Student: The target is membrane-bound lytic murein transglycosylase F from Bacteroidota, possibly just one domain of it: MIYQESRFLPEIKSWAGAQGLMQLMPETAKRFGVHDITSPQENIRGGIQFLKWLDSRLALRIDDPEERLKFILASYNVGLGHVLDAMRLAEKNGKNPKVWEDNVDFYLLNKSKPIYFNDPVVQFGYCRGEEPYLYVTEILDRYEHYKNLME

The starting minibinder is: DDDDDRRERRRARRRLAAAARRFRDDDSPENEEEFDRGLIEFVRAVIRDDDFGDFGDFDDDDLYFLAAFFLDLARDSDDFFSD

Predicted structure:
């Protein structure tokens, strides 16, 4: 379903061209000060403001900054609501809703299964959790690489 | 001041664009490292040029995370930095 694939914003955008924050959420771009979507500095500034907004929402629930980064990345990729659902599923099933690995990441990954996306605690329905799951790993691996590169 | 920061940002953007072109043309470890360093320095210059309000100074870990986060934007938009 097309509108399920566009769960961040009601507007459907062409899949050609730029990826990430600005490509899929034009109203989000405006909200965070991106007026020229071809400007790299405006995209970086807007992206930083968006990450800070996600951080402020997740800091209410997750005190550990290193754990919180994982939730921020997943939220950027699939939407905050789906990550909150995965945290609710984790808590309901006796896992730690403040820990990513082997806790919340499992429920986000498996949120494509009817037993999970139909659970009464889930508020945002179905998502294909494989993409945000892999995205978190990819970005954190590159973050570690950059730290090692700059010594 | 603001004019110096803007000039440094533009210079960093040009270096990144050149490094991205070299890496695209020749996928060597040296060119990949130049691209990675160029991306990090461009993000640093943008942060310095812009006022982020009540944010404290970004430390180096913040910078490396942001560069890792913005990588796909830079790679998918090879012409993104040509202007």
């Amino acid at each position: 379903m097309i509108y399920q694939e566009s769960r961040f914003l009601p507007e459907i955008k062409s899949w050609a061209g730029a990826q990430g924050l600005m490509q899929l959420m034009p109203e989000t771009a405006k909200r965070f000060g991106v007026h020229d979507i071809t400007s790299p500095q405006e995209n970086i500034r807007g992206g930083i403001q968006f990450l800070k907004w996600l951080d402020s929402r997740l800091a209410l629930r997750i005190d550990d900054p290193e754990e919180r980064l994982k939730f921020i990345l997943a939220s950027y990729n699939v939407g905050l609501g789906h990550v909150l659902d995965a945290m609710r599923l984790a808590e309901k099933n006796g896992k730690n809703p403040k820990v990513w690995e082997d806790n919340v990441d499992f429920y986000l990954l498996n949120k494509s299964k009817p037993i999970y996306f139909n659970d009464p605690v889930v508020q945002f329905g179905y998502c294909r959790g494989e993409e945000p799951y892999l995205y978190v790993t990819e970005i954190l691996d590159r973050y570690e690489h950059y730290k090692n590169l700059m010594e | 001041d603001d004019d110096d920061d803007r000039r440094e940002r533009r210079r960093a953007r040009r270096r990144l664009a050149a490094a991205a072109r070299r890496f695209r043309d020749d996928d060597s470890p040296e060119n990949e490292e130049e691209f990675d360093r160029g991306l990090i320095e461009f993000v640093r210059a943008v942060i310095r040029d812009d006022d982020f309000g009540d944010f404290g100074d970004f430390d180096d870990d913040d910078l490396y995370f942001l560069a890792a986060f913005f990588l796909d934007l830079a790679r998918d938009s090879d012409d993104f930095f040509s202007d």

Tutor: Every structure and outcome here comes from comparing computed interfaces, not from measurement.

Student: The first trial is Asp50Glu/Asp61Arg. The binder's loop residue Asp50 forms a salt bridge with target Arg45, while Asp61, in its third helix, grazes target Tyr143 and Lys147. Hypothetically, would these mutations make binding worse or better?

Tutor: Better, by prediction, so this becomes the incumbent. Glu50 keeps the bridge, and Arg61 pairs with target Glu151 despite lying against the positive Lys147. That new pairing may help, though either mutation could be responsible.

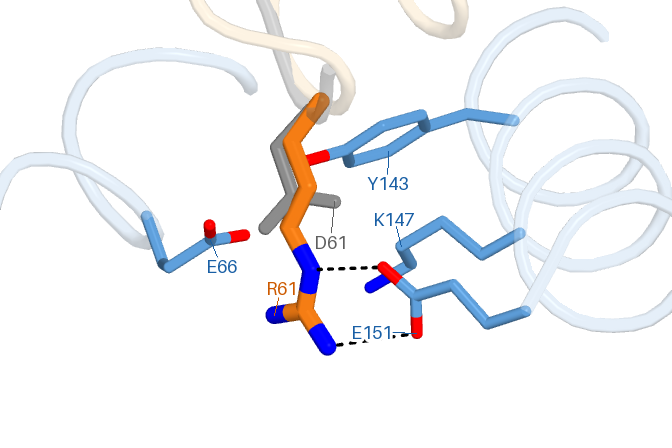
Asp61Arg near Tyr143, Lys147 and Glu151, with the old side chain gray, the new one orange and target residues blue. Each close-up shows one of several predicted models, with close polar atoms joined by dashes; only those that persist from model to model count as bonds in the text.

Student: In Phe55Ser/Phe65Leu, loop residue Phe55 touches target Lys52, and Phe65, in the third helix, touches target Leu69, Leu73 and Tyr143. Is the variant predicted to outperform the incumbent?

Tutor: No, they perform alike, and the incumbent stays. Ser55 makes no lasting contact, but Leu65 still reaches Leu69 and Tyr143, so a smaller hydrophobic side chain may suffice there.

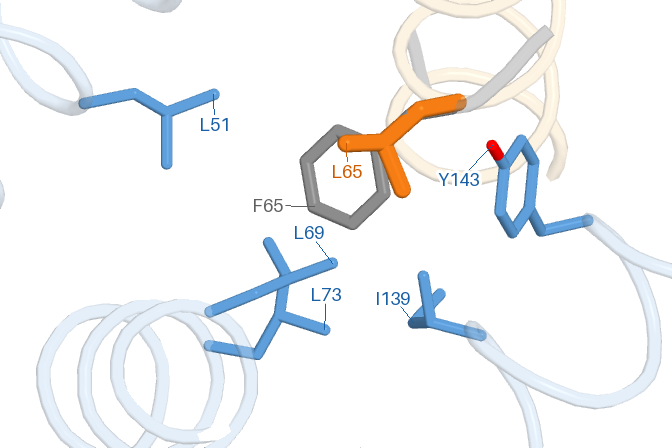
Phe65Leu among target Leu69, Leu73 and Tyr143.

Student: Arg9Val/Glu33Ala alters the first and second helices, where Arg9 meets target Gln41 and Glu33 meets target Leu149. Is binding expected to be tighter?

Tutor: No, just as tight, so neither is kept. Val9 still touches Gln41, Ala33 only brushes Leu149, and the binder shifts. Neither original charge seems essential.

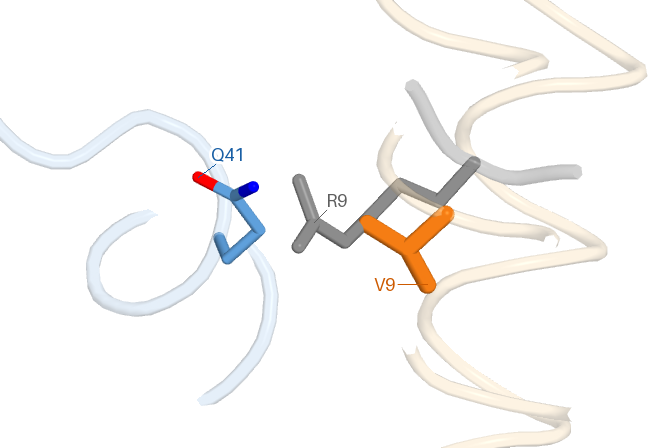
Arg9Val beside target Gln41.

Student: In the second helix, Arg37 lies against target Leu149 and Met150 and hydrogen-bonds to Leu149's backbone, while Phe42 touches target Ile44. With Arg37Lys/Phe42Leu, would the modelled hold be firmer?

Tutor: No, far less firm. Both replacements keep the packing partners, but the hydrogen bond goes. The previous trial lost that bond without harm, so losing the ring at 42 may matter, though the pair leaves this open.

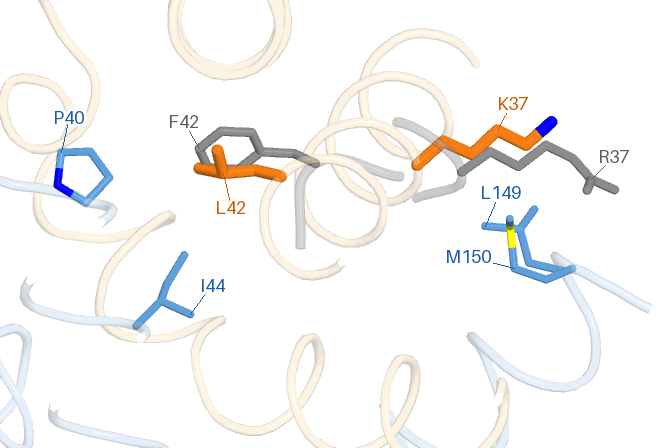
Arg37Lys/Phe42Leu with target Ile44, Leu149 and Met150.

Student: Arg13, in the first helix, rests on target Pro40, and Asp49, in the second, has no regular partner. Would Arg13Leu/Asp49Phe be worse or better?

Tutor: Far worse in the prediction, which cannot place the binder reliably. Both mutations trade charge for hydrophobic surface, but no contacts are available to explain the drop.

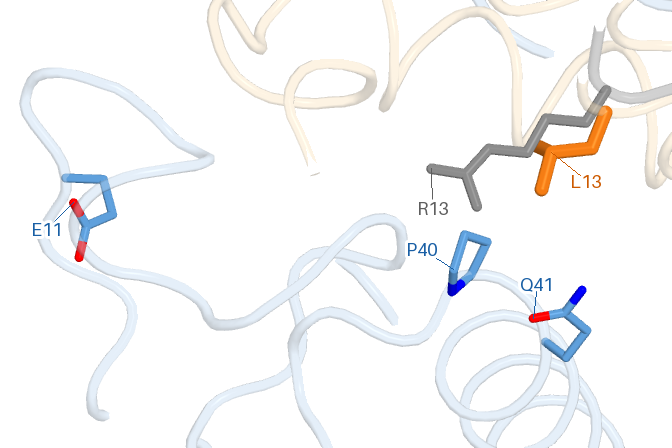
Arg13Leu near target Pro40 and Gln41.

Student: Phe58Met/Phe80Ile changes loop residues: Phe58 touches target Ile48 and Lys52, and Phe80 touches target Pro40. Does it outperform the incumbent?

Tutor: No, it is predicted to underperform badly. Ile80 stays on Pro40, but Met58 loses its partners, and binder Arg61's salt bridge disappears. Perhaps a rigid ring at 58 steadies this region better than flexible methionine, though Ile80 may share the blame.

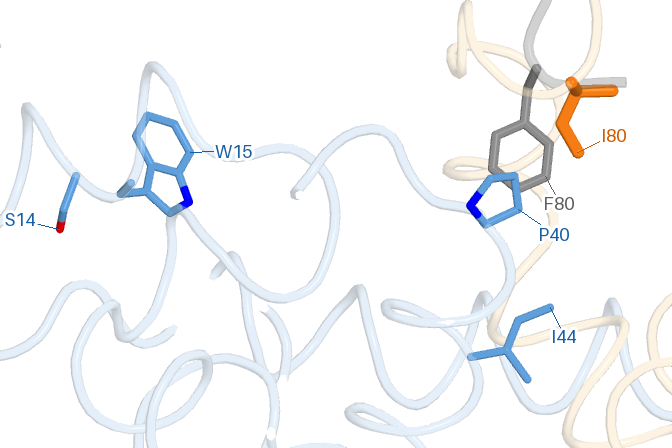
Phe80Ile near target Trp15 and Pro40.

Student: In the third helix, Arg61 pairs with target Glu151, and Ala67 sits against target Tyr146. Does Arg61Val/Ala67Arg bind more tightly?

Tutor: No, much less tightly by prediction, with no dependable binding position. Valine cannot form the salt bridge, and arginine may be too large for alanine's space.

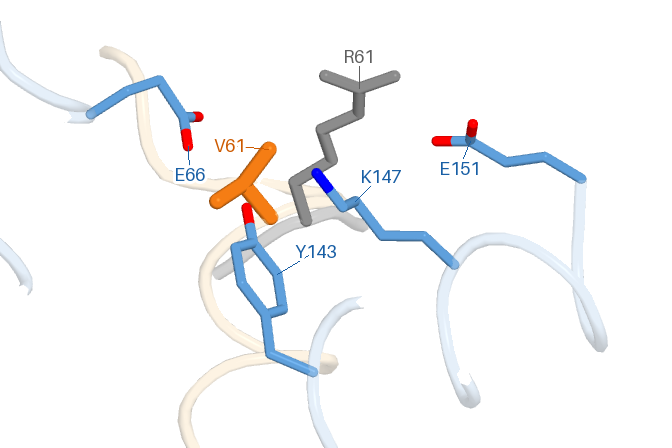
Arg61Val laid onto the earlier design's pose, near target Lys147 and Glu151.

Student: Phe65Trp/Ala67Met enlarges Phe65, which meets target Leu69, Leu73 and Tyr143, and Ala67, against Tyr146. Would that give a firmer hold?

Tutor: No, a far weaker one is predicted, again without a settled position. Both bulky replacements at 67 accompany large drops, suggesting little room, though neither comes alone.

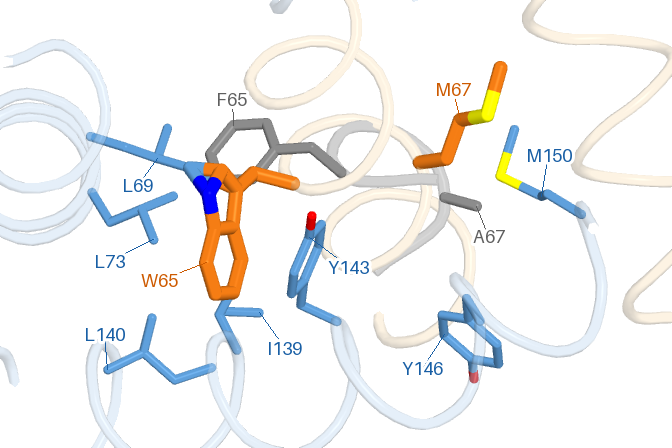
Phe65Trp/Ala67Met among target Leu69, Leu73, Tyr143 and Tyr146.

Student: Loop residue Phe52 covers target Arg45 and Ile48. Asp72, in the third helix, pairs with target Arg142 but sits near the negative Glu138. Would Phe52Leu/Asp72Glu be worse or better?

Tutor: Worse, as computed. Leu52 loses Arg45. Glu72 reaches target Tyr135 and Ile139, but gives up the salt bridge while staying near Glu138. Reduced packing or uncompensated repulsion could explain it.

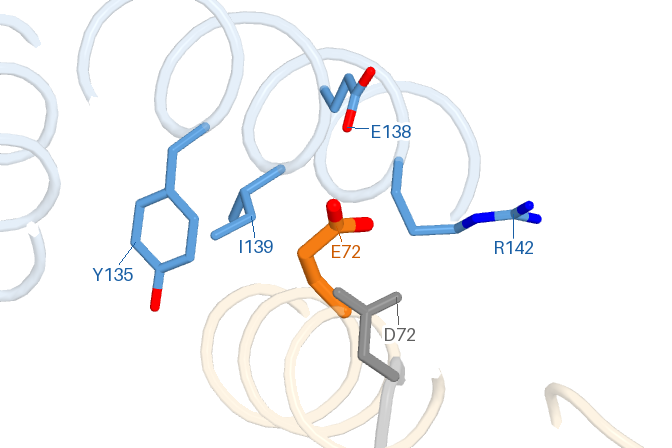
Asp72Glu near target Tyr135, Glu138, Ile139 and Arg142.

Student: Phe42Tyr/Asp72Pro changes the ring on target Ile44 and the acid near Glu138 and Arg142. Does it outperform the incumbent?

Tutor: Yes, it is predicted to, and it takes over. Tyr42 touches target Pro40 as well as Ile44. Pro72 merely grazes target Trp15, while binder Glu32 and Asp36 now pair with Arg142. Broader packing and relief from repulsion are both plausible causes.

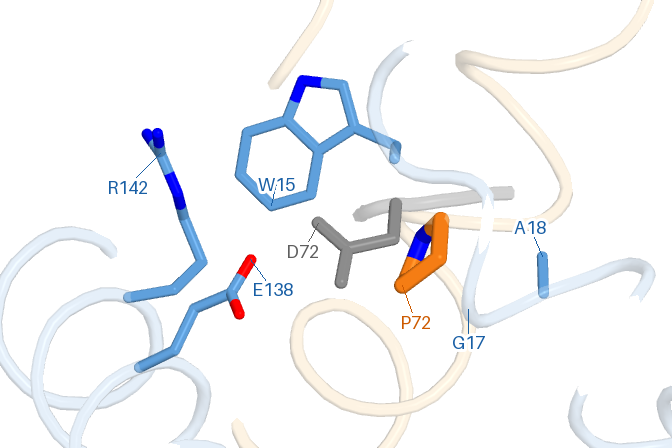
Asp72Pro near target Trp15, Glu138 and Arg142.

Student: Phe55 now touches target Gln49 and Lys52, and Asp76, in the third helix, skims the target from Lys13 to Gly17. Is Phe55Leu/Asp76Gly expected to bind more tightly?

Tutor: No, just as tightly, so the incumbent stands. Leu55 keeps Lys52, and Gly76 only brushes Lys13. Both positions look peripheral.

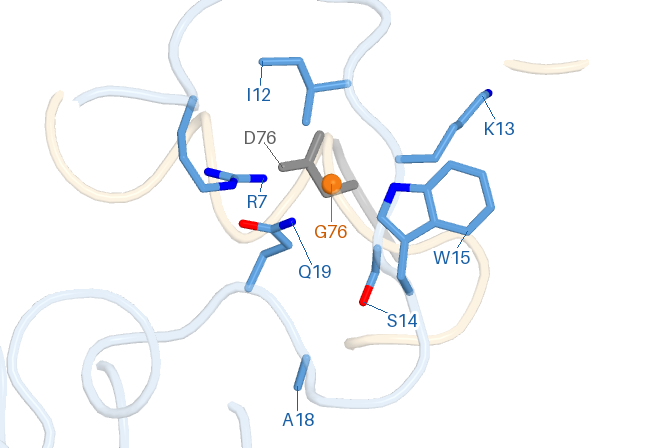
Asp76Gly near target Lys13, Ser14 and Trp15.

Student: Arg61 touches target Lys147 and Glu151, and Leu66, in the same helix, touches target Ile48. Would Arg61Gln/Leu66Phe hold more firmly?

Tutor: No, about as firmly in the prediction, so it is set aside. Gln61 trades the salt bridge for a hydrogen bond to target Tyr143, and Phe66 adds target Leu51. Either both mutations are neutral or their effects cancel.

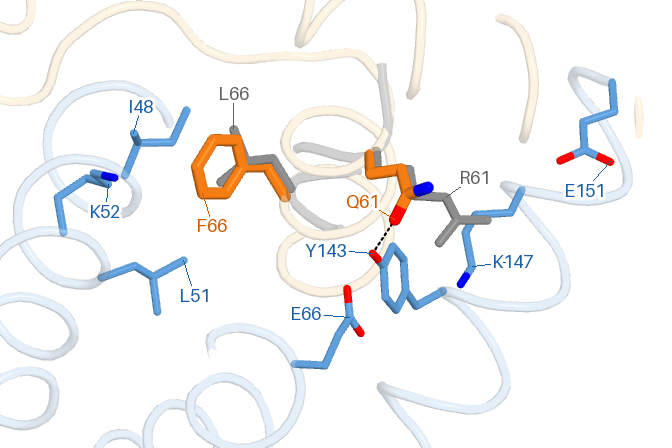
Arg61Gln/Leu66Phe with target Ile48, Leu51, Tyr143, Lys147 and Glu151.

Student: Glu33 lies on target Leu149, and Phe55 on Gln49 and Lys52. Would Glu33Ile/Phe55Ser be worse or better?

Tutor: Neither, by prediction, and the incumbent remains. Ile33 keeps Leu149 and Ser55 keeps Lys52. Both sites again seem tolerant.

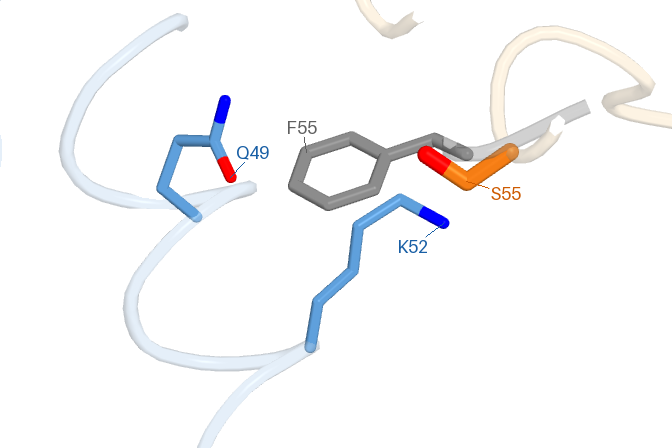
Phe55Ser beside target Gln49 and Lys52.

Student: Leu66Phe/Leu71Ser replaces third-helix leucines touching target Ile48 and Arg142, respectively. Does it outperform the incumbent?

Tutor: Yes, it is predicted to, and both mutations carry forward. Phe66 again adds Leu51, and Ser71 hydrogen-bonds to target Arg142 and Tyr146, although binder Glu32 and Asp36 lose their bridges to Arg142. A hydroxyl probably suits these polar groups better than leucine, but Phe66 may also contribute.

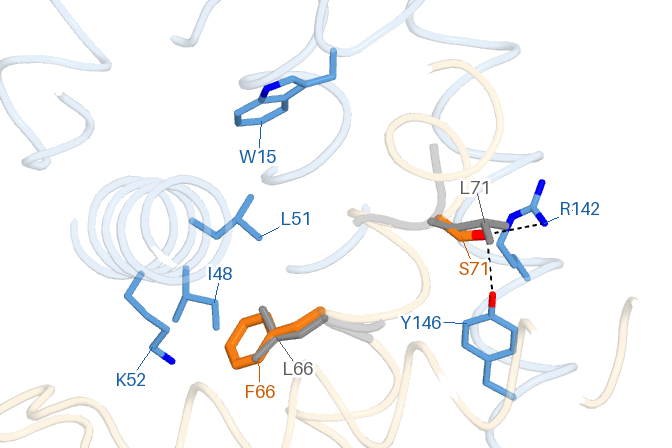
Leu66Phe/Leu71Ser with target Ile48, Leu51, Arg142 and Tyr146.

Student: Glu41, in the second helix, grazes target Met150, while Phe70, in the third, covers target Ile44, Gly47 and Ile48. Does Glu41Lys/Phe70Met bind more tightly?

Tutor: No, the predicted binding is far weaker. Lys41 has no lasting partner, and Met70 keeps Ile44 but leaves Gly47 and Ile48 for target Leu21 and Met22. Binder Arg9 and Glu50 also lose hydrogen bonds to target Gln41. A flat ring probably fits the space over glycine, though the charge reversal could hurt too.

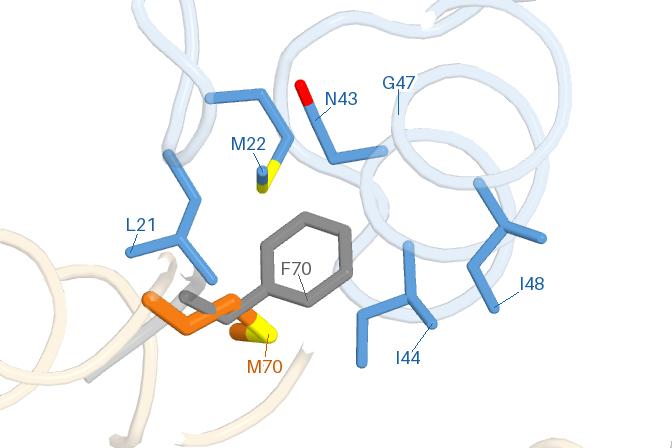
Phe70Met among target Leu21, Met22, Ile44, Gly47 and Ile48.

Student: In the third helix, Asp62 has no regular partner, and Leu73 touches target Trp15. Would Asp62Glu/Leu73Ile hold more firmly?

Tutor: No, about as firmly as modelled before, so neither is kept. Glu62 forms a salt bridge with target Lys52, while Ile73 moves to target Leu21, and binder Phe80 loses Trp15. Gains and losses may balance.

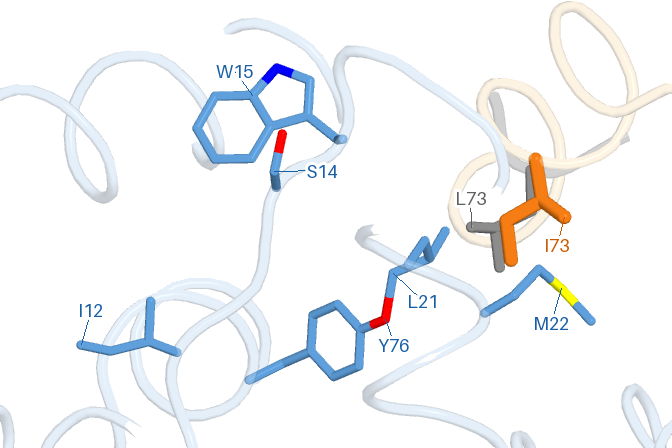
Leu73Ile near target Trp15 and Leu21.

Student: Which design is best overall?

Tutor: The one carrying Phe42Tyr/Asp50Glu/Asp61Arg/Leu66Phe/Leu71Ser/Asp72Pro, predicted with a confident interface to bind far better than the start: DDDDDRRERRRARRRLAAAARRFRDDDSPENEEEFDRGLIEYVRAVIRDEDFGDFGDFDDRDLYFFAAFFSPLARDSDDFFSD

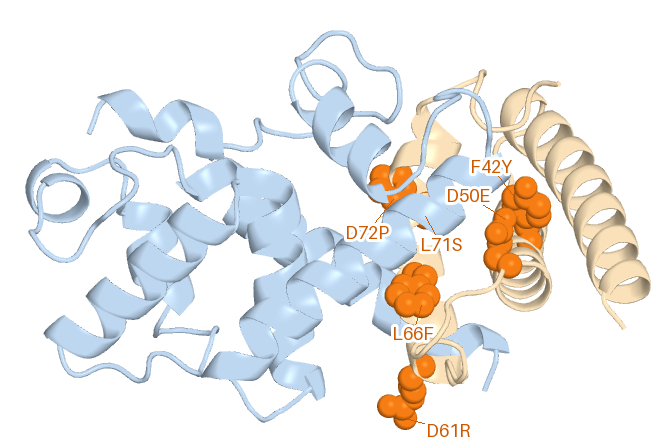
The final complex, with the target pale blue, the binder pale orange and side chains that differ from the start as orange spheres.

Student: So what does this target want from a binder?

Tutor: The predictions favor aromatic rings over the target's hydrophobic stretch of Pro40, Ile44, Gly47, Ile48 and Leu51, supplied by binder Tyr42, Phe52, Phe58, Phe66, Phe69, Phe70 and Phe80. Against the target helix bearing Arg142, Tyr143 and Tyr146, they favor binder Tyr64, phenylalanine or leucine at 65, small Ala67 and Ala68, a hydrogen-bonding Ser71 and an uncharged Pro72.

Around the edges, they favor an acid at binder position 50 for target Arg45, and a long polar side chain at 61. Binder positions 9, 33, 55 and 76 appear forgiving.

They argue against bulk at 67, an acid at 72 beside target Glu138, and replacing the rings at 42, 52, 58 or 70 with leucine or methionine. Since every mutation comes in a pair, each of these preferences remains an inference.